Minibinder designs against a halobacterial TOBE domain-containing protein

The target is a TOBE domain-containing protein from Halobacteria, possibly one domain of it.

Target sequence: MDAGFEAHLRVGEEAFDERDAALLRAVAAEGSLNAAATALGRSYSRAHARIGDLEDAAGPLVERRRGGTEGGGSRLTDEGRELLAEFDRLRAALSGTAATERLVLDGRVTGRDGDLATVETDAGTVRALALTDVDDVRVAFRSDAVTLHDPDSAPEGGETSARNRFRGAVVDVDRGDGTALVRIDVGASDPLAVRITETSLDALGLEPGAEVVASFKATATRATAAPGSAEPEG

Starting binder: MRFYLLRMTAEKDIATGDIDVRNYADGKLLATAETNPDNPDEVILRLSDGDEVTVPRSDNYEDKLMELAVFVPDQ

The two are predicted to dock like this:
């Protein structure tokens, strides 16, 4: 599967990857390496060799179950189970961010309060977490971190330390299977793109020309140095 | 306003807990996580532009690292 990301654990000299994780899961589910290999459509001898290579690096990952009347089988050791859990944790962190569109605005910091910066952009004022002392910044946030509101139902107050808000008009709606990408003119040089469910789209009645408020948390917004503002002399 | 779809790889060293996050296409380092040598309950997250943040290990620092990595400016 081409998921747009790859996760690996470095285990000594070995790179433990999704195929290795699938093998360990199959051993746990099937109760033997032979059954695991069959379930994955892999050669037993190659699966056995791969487990051996991993165990040379990490210590025992698979152990024989003490036999009952059916003879021996296999299960993961505690170490094997933990390795799989570590891989799953890393993969989950990576998958939550890697395939999501992000939006970028150029801007300039005009105020700071701790880690929060006030940034002026061509779409308006934005509050963001700033990791840089540089005032020329790019402000970025994920398209799926944006909530859309009917203007009549949106909370008043404009920009607060808690949330950013942009008012605009829908330019385009591109429906997919179960989701839609809504493009909104908010006064910036390019439209704001927001990904929402089709259920939300229908509930809000969004169509080109509709007025809408886009809202997203200051803590979901990052300001980093703009290219060239931190560029060293060449 | 521009859209990016960033493809990333991440590798965690199981012995140290250190993580490298790289751009999938060119292998350029985007961010790292490393145990604070002065306090094993803390993790230092470093961006390739030189910025760093220290967070408790008990936080979900792997998620925070990935969130920071997607904000690293393209060159």
């Amino acid at each position: 599967m081409d998921a747009g990301f790859e996760a690996h654990l470095r285990v000594g000299e070995e790179a433990f990857d999704e195929r290795d994780a699938a093998l360990l899961r199959a051993v746990a589910a099937e109760g033997s390496l032979n059954a695991a290999a069959t379930a994955l459509g892999r050669s037993y001898s190659r699966a056995h060799a791969r487990i051996g290579d991993l165990e040379d690096a990490a210590g025992p990952l698979v152990e024989r179950r003490r036999g009952g009347t059916e003879g021996g089988g296999s299960r993961l050791t505690d170490e094997g189970r933990e390795l799989l859990a570590e891989f799953d944790r890393l993969r989950a962190a990576l998958s939550g961010t890697a395939a999501t569109e992000r939006l970028v605005l150029d801007g300039r910091v005009t105020g700071r309060d701790g880690d929060l910066a006030t940034v002026e952009t061509d779409a308006g004022t934005v509050r963001a977490l700033a990791l840089t002392d540089v005032d020329d910044v790019r402000v970025a946030f994920r398209s799926d971190a944006v909530t859309l509101h009917d203007p009549d139902s949106a909370p008043e107050g404009g920009e607060t330390s808690a949330r950013n808000r942009f008012r605009g008009a829908v330019v385009d709606v591109d429906r997919g299977d179960g989701t839609a990408l809504v493009r909104i003119d908010v006064g910036a040089s390019d439209p704001l793109a927001v990904r929402i469910t089709e259920t939300s789209l229908d509930a809000l009645g969004l169509e080109p020309g509709a007025e809408v408020v886009a809202s997203f948390k200051a803590t979901a917004t990052r300001a980093t140095a703009a290219p060239g503002s931190a560029e060293p002399e060449g | 306003m521009r859209f990016y779809l960033l493809r990333m790889t991440a590798e965690k060293d199981i012995a140290t807990g250190d993580i490298d996050v790289r751009n999938y296409a060119d292998g350029k380092l985007l961010a790292t996580a490393e145990t604070n040598p002065d306090n094993p309950d803390e993790v230092i997250l470093r961006l390739s532009d030189g910025d760093e943040v220290t967070v408790p290990r008990s936080d979900n620092y792997e998620d925070k690292l990935m969130e920071l990595a997607v904000f690293v400016p393209d060159q």

All structures and effects described here are computed predictions, and none has been confirmed by experiment.

The first mutant combines R7N and A10H. In the binder's first strand, R7 forms a salt bridge with target D2 and touches G4, while A10 makes backbone hydrogen bonds to target E6 and H8 and rests against L90 and L94. Predicted binding is far weaker than for the starting design, which remains the current lead. The mutant cannot be placed reliably. Histidine may crowd the leucines, though the loss of arginine could also matter.

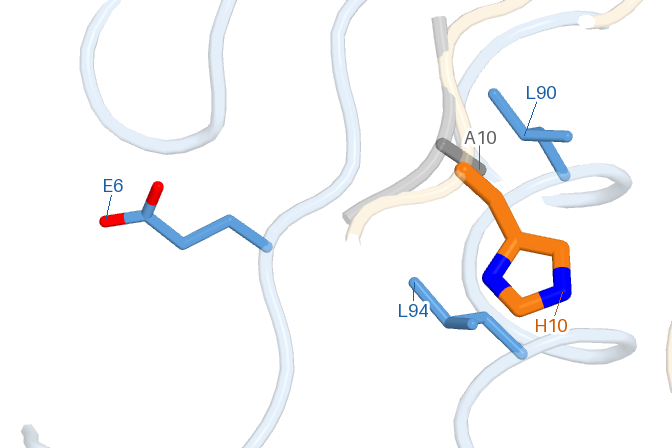
A10H overlaid on the earlier pose, with the old side chain gray, the new one orange, and target E6, L90 and L94 blue. In every panel, a dashed line is a polar contact in that particular model; a bond that most other predictions lack is treated as absent in the text.

The next mutant pairs F3L with A10M. Binder F3, on the same strand, lies against target E101, L103 and A193, and A10 faces the two leucines. Predicted affinity goes down. Both new residues keep the old contacts, but binder M8 loses its backbone bond to target E6 and its contact with L94. The longer side chain at position 10 may push its neighbor aside.

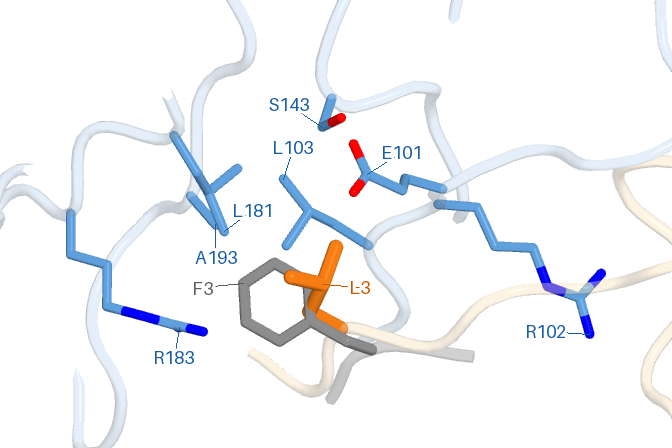
F3L with target E101, L103 and A193.

A10K comes with F71H, which replaces a ring in the binder's helix that touches target A140, F141 and R222. Per the model, the pair probably impairs recognition severely. No dependable binding mode emerges. Lysine would put a charge against target L90 and L94, and histidine would make position 71 more polar, so either could be responsible.

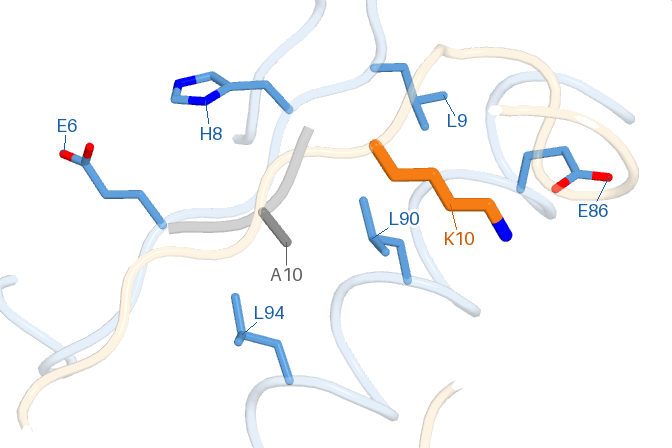
A10K overlaid on the earlier pose, with target H8, L90 and L94.

I14L and I19Q alter two binder isoleucines. I14, in the loop after the first strand, touches target L9, L83 and E86, and I19, in the second strand, touches L90. The computed verdict is much worse binding. Leucine keeps the backbone bond to target R10 but trades the old side-chain contacts for V11, and glutamine only grazes L90. This nonpolar patch seems to need both the right shape and hydrocarbon side chains.

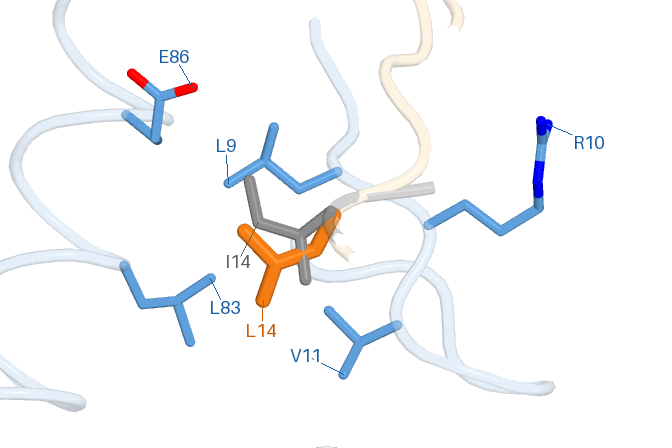
I14L with target L9, V11, L83 and E86.

Y4F and K12N both fall in the first strand. Binder Y4 bonds to the backbone of target R102 and touches V104, while K12 touches target L9 and forms a salt bridge with E86. Modelled binding seems far weaker than for the current lead. Phenylalanine keeps the tyrosine's contacts, and asparagine keeps the backbone bonds to target H8 and R10 but loses the salt bridge, making that the likelier cause.

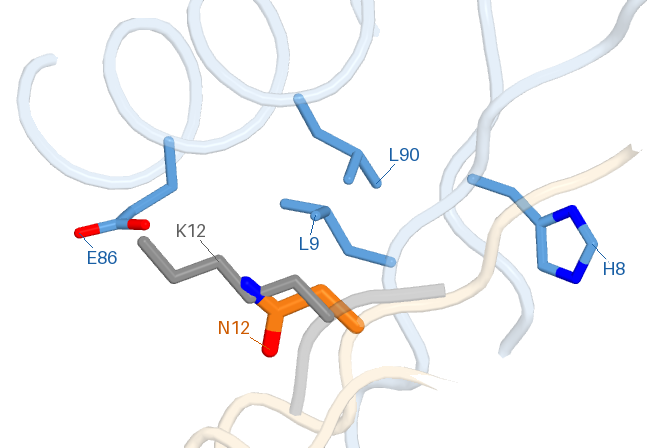
K12N with target H8, L9 and E86.

M1R, R2W, K12Y and E67H come together. Binder M1 sits against target L103, L105 and L192, R2 is near the like-charged R138, K12 pairs with E86, and E67 in the helix brushes T97. Predicted affinity drops sharply. The complex is too uncertain to interpret, though charging a nonpolar contact at position 1 and removing the lysine are both plausible costs.

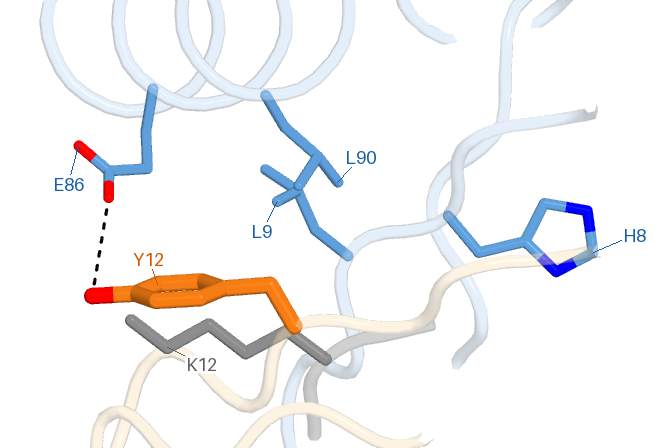
K12Y with target H8, L9 and E86.

A10K is now paired with E62M. Binder A10 faces target L90 and L94, and E62, in the helix, touches target R89 near the like-charged E86. The model suggests greatly impaired recognition. Again the placement is unreliable. Every mutant that enlarges A10 has fared worse, which suggests a tight site, although each carries a second change.

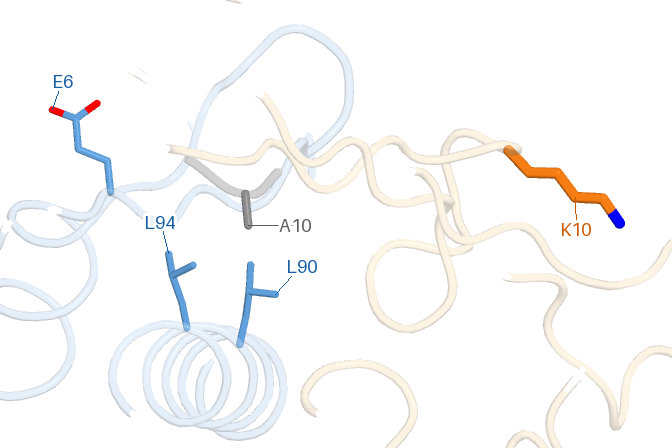
A10K overlaid on the earlier pose, with target E6, L90 and L94.

The next mutant carries F3R, Y4E, L5H and E62R. Binder F3 touches target E101, L103 and A193, Y4 touches V104, L5 touches A99, and E62 lies near E86. Predicted binding improves, and this becomes the current lead, with all four changes carried forward. Binder E4 forms salt bridges with target R102 and R138, and R62 forms one with E86. R3 keeps the old contacts, while H5 only brushes target E101. Better charge matching probably explains the gain, even though R3 and R62 sit near target R183 and R89, respectively.

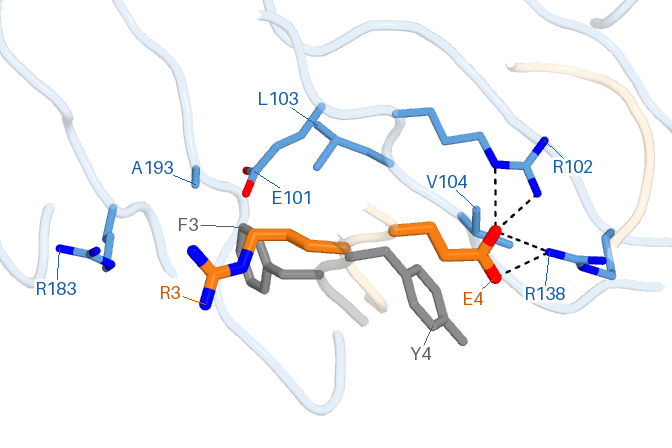
F3R and Y4E with target E101, R102, L103 and R138.

R2M and E4Y follow. Binder R2 touches target V104 and bonds to its backbone, and E4 pairs with target R102 and R138. Binding is predicted to be weaker than for the current lead. Both new residues touch V104, but the salt bridges and both positions' backbone bonds disappear, and binder M1 loses contacts too. The start of the strand seems to loosen, consistent with a useful role for the acid.

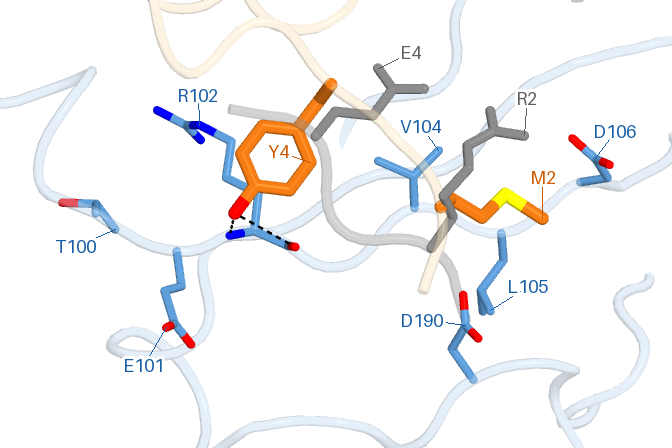
E4Y and R2M with target R102 and V104.

E11V and Y24V put valine at two binder positions. E11 touches target H8 and forms a salt bridge with R10, and Y24, in a loop, touches target E6. Predicted affinity stays about the same, and the current lead is retained. V11 still touches H8, while V24 just reaches target G4. The lost salt bridge appears dispensable, perhaps because the neighboring backbone bonds hold this stretch in place.

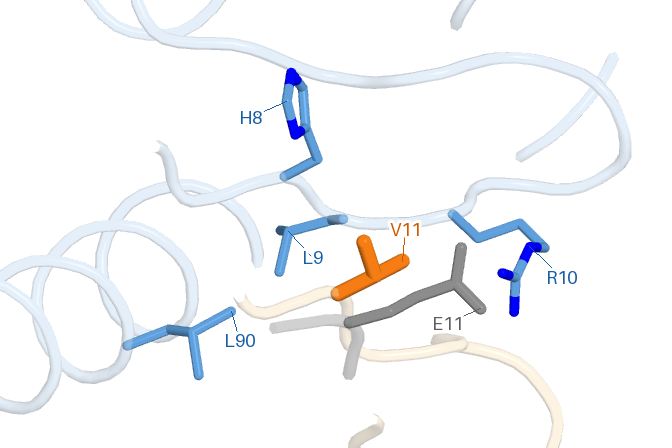
E11V with target H8 and R10.

R3N and K12F replace two basic binder residues. R3 lies against target E101, L103 and A193, and K12 pairs with target E86. Per the model, recognition probably suffers. Asparagine gains hydrogen bonds to the backbone of target P191 and A193 but leaves E101. Phenylalanine touches target L9 and E86 without a salt bridge. As with K12N, losing that charge pair is a likely cost.

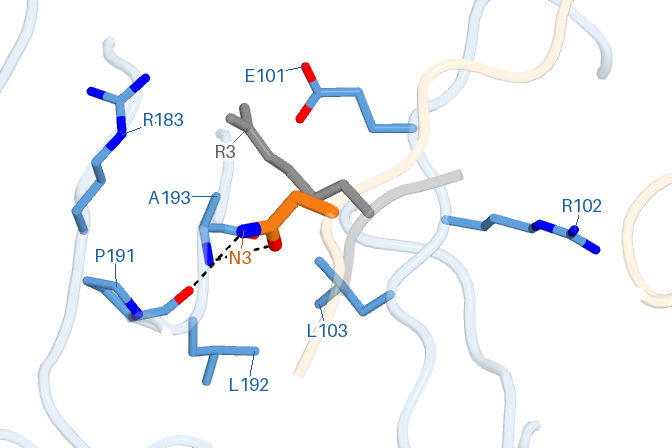
R3N with target L103, P191 and A193.

M8W and M66V exchange two binder methionines, one in the strand and one in the helix. Both touch target L94 and T97, and M66 also reaches A93. The computed verdict is weaker binding. Tryptophan leaves that surface for target F5, with backbone bonds to G4 and E6, and valine loses A93. Flexible methionines may fit this surface better than a bulky ring or a short branch.

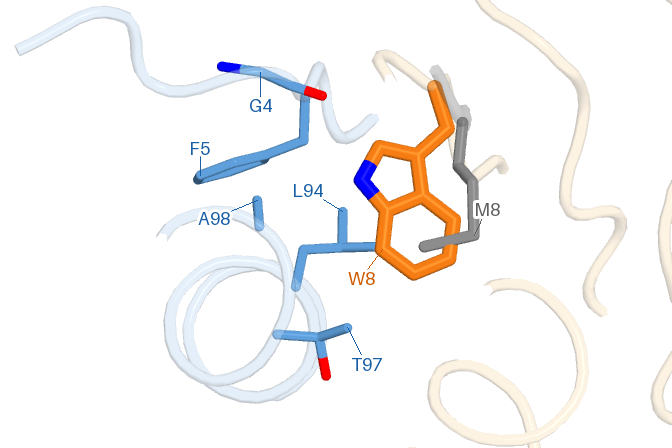
M8W with target G4, F5, L94 and T97.

R62Y and M66I both lie in the binder's helix, where R62 pairs with target E86 and M66 covers A93, L94 and T97. Modelled binding seems weaker than for the current lead. Tyrosine moves onto target A93 and L94, isoleucine touches F5 and T97, and binder M8 loses L94 and T97. The mutant apparently gives up a salt bridge and disturbs the shared packing.

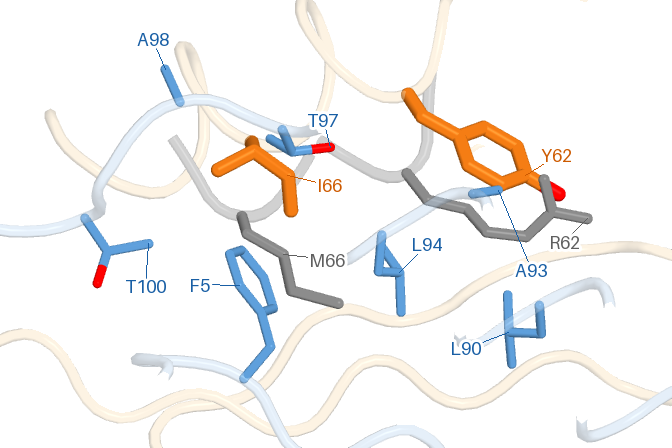
M66I and R62Y with target F5, A93, L94 and T97.

R3W is paired with R7H. Binder R3 touches target E101, L103 and A193, while R7 has no consistent partner in the current lead. Predicted affinity falls. Tryptophan keeps those contacts and adds target L181, histidine reaches target G4, and binder M1 loses target F141. These contacts do not readily explain the decline.

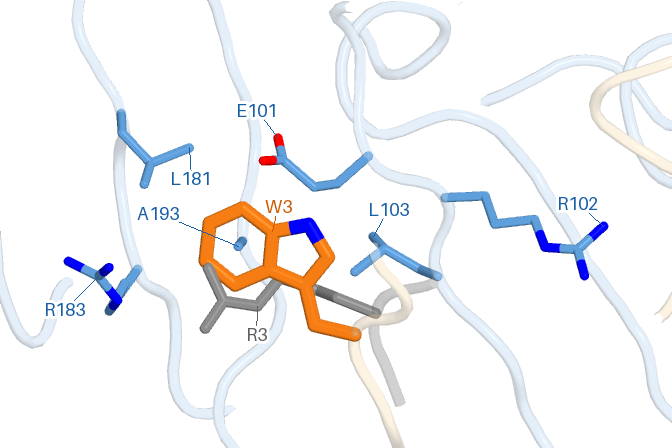
R3W with target E101, L103, L181 and A193.

R2K, E11R, D51A and P73E are spread across the binder. R2 bonds to the backbone of target V104, E11 pairs with R10, D51 in the fifth strand grazes L131, and P73 near the tail touches T224. The model suggests poorer recognition. Binder K2, A51 and E73 make no lasting contacts, and R11 keeps only target H8. Since the E11V mutant tolerates losing the salt bridge, the cost may lie elsewhere or in placing a positive charge near target R10.

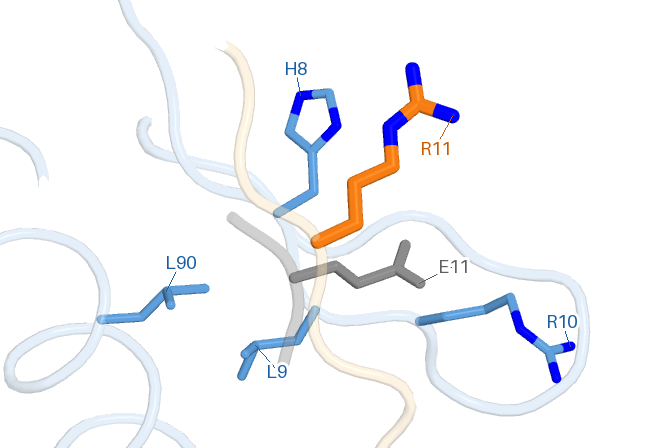
E11R with target H8 and R10.

R7M and D49T change a strand residue and a loop residue of the binder, neither in regular contact with the target. Predicted binding improves, and both changes enter the current lead. Methionine lies against target G4 and A99, threonine reaches target T224, and binder D51 gains a hydrogen bond to target T132. Putting idle positions to use plausibly outweighs the loss of binder E4's salt bridge to target R138.

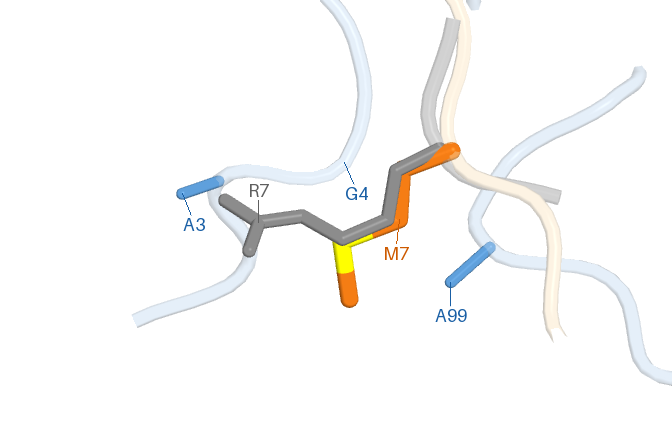
R7M with target A3, G4 and A99, the previous binder overlaid on the mutant's pose.

L6Q comes with M66I. Binder L6 bonds to the backbone of target T100 and touches R102, and M66 now covers target A93 and L94. Binding is expected to be weaker than for the current lead. Isoleucine keeps those contacts and adds target T97, whereas glutamine loses the backbone bond and only skims G4 and R102. That points toward L6Q, though every mutant replacing M66 has also lost ground.

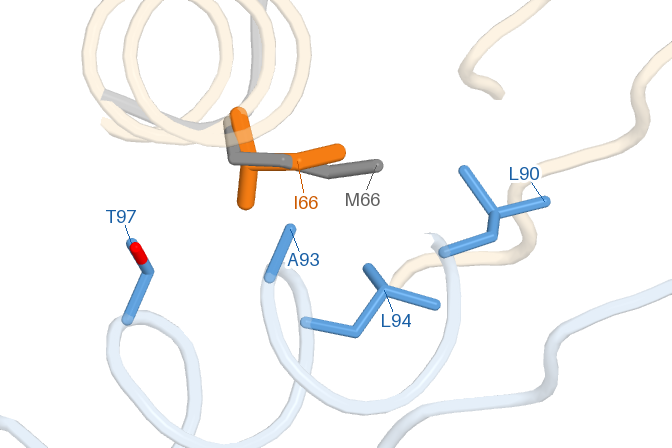
M66I with target A93, L94 and T97.

D51Y and E67Y each replace a binder acid with tyrosine. D51 touches target L131 and T132 and hydrogen bonds to T132 and the backbone of A225, while E67 brushes target T97. Predicted affinity goes up, and both changes are kept. Y51 retains only L131, and Y67 lightly meets target T97, T219, A220 and R222. The contacts leave the gain unexplained, though shedding negative charge may help against this acidic target.

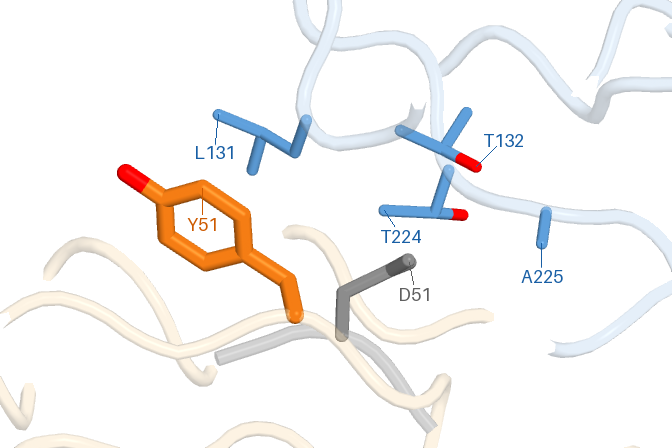
D51Y with target L131, T132 and A225.

This last mutant is the best overall, carrying F3R, Y4E, L5H, R7M, D49T, D51Y, E62R and E67Y. It is predicted to bind far better than the starting design, with a confidently modelled interface.

Final binder: MRREHLMMTAEKDIATGDIDVRNYADGKLLATAETNPDNPDEVILRLSTGYEVTVPRSDNYRDKLMYLAVFVPDQ

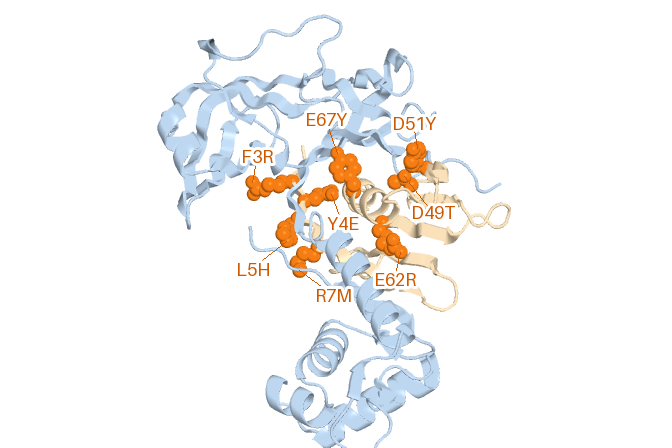
The final complex, with the target pale blue, the binder pale orange, and side chains that differ from the start as orange spheres.

The predictions favor a long binder strand whose backbone pairs with the target at E6, H8 and R10 and again from A98 to V104. Because changes always come in groups, the side-chain preferences are inferences. Against the target's nonpolar L9, L83, L90, A93 and L94, the favored binder residues are a small alanine at 10, isoleucines at 14 and 19, and flexible methionines at 8 and 66. Binder M1 covers target L103 and L105, L6 lies against R102, and uncharged M7 and T49 add contacts with G4 and T224.

The predictions also favor matched charges, with binder K12 and R62 beside target E86 and an acid at binder position 4 beside target R102. Arginines at 2 and 3 and tyrosines at 51 and 67 are worth keeping on less clear evidence, while 11 and 24 tolerate valine. The changes to avoid are enlarging position 10, removing the charge at 12, making the nonpolar contacts polar, and disrupting the strand's backbone pairing.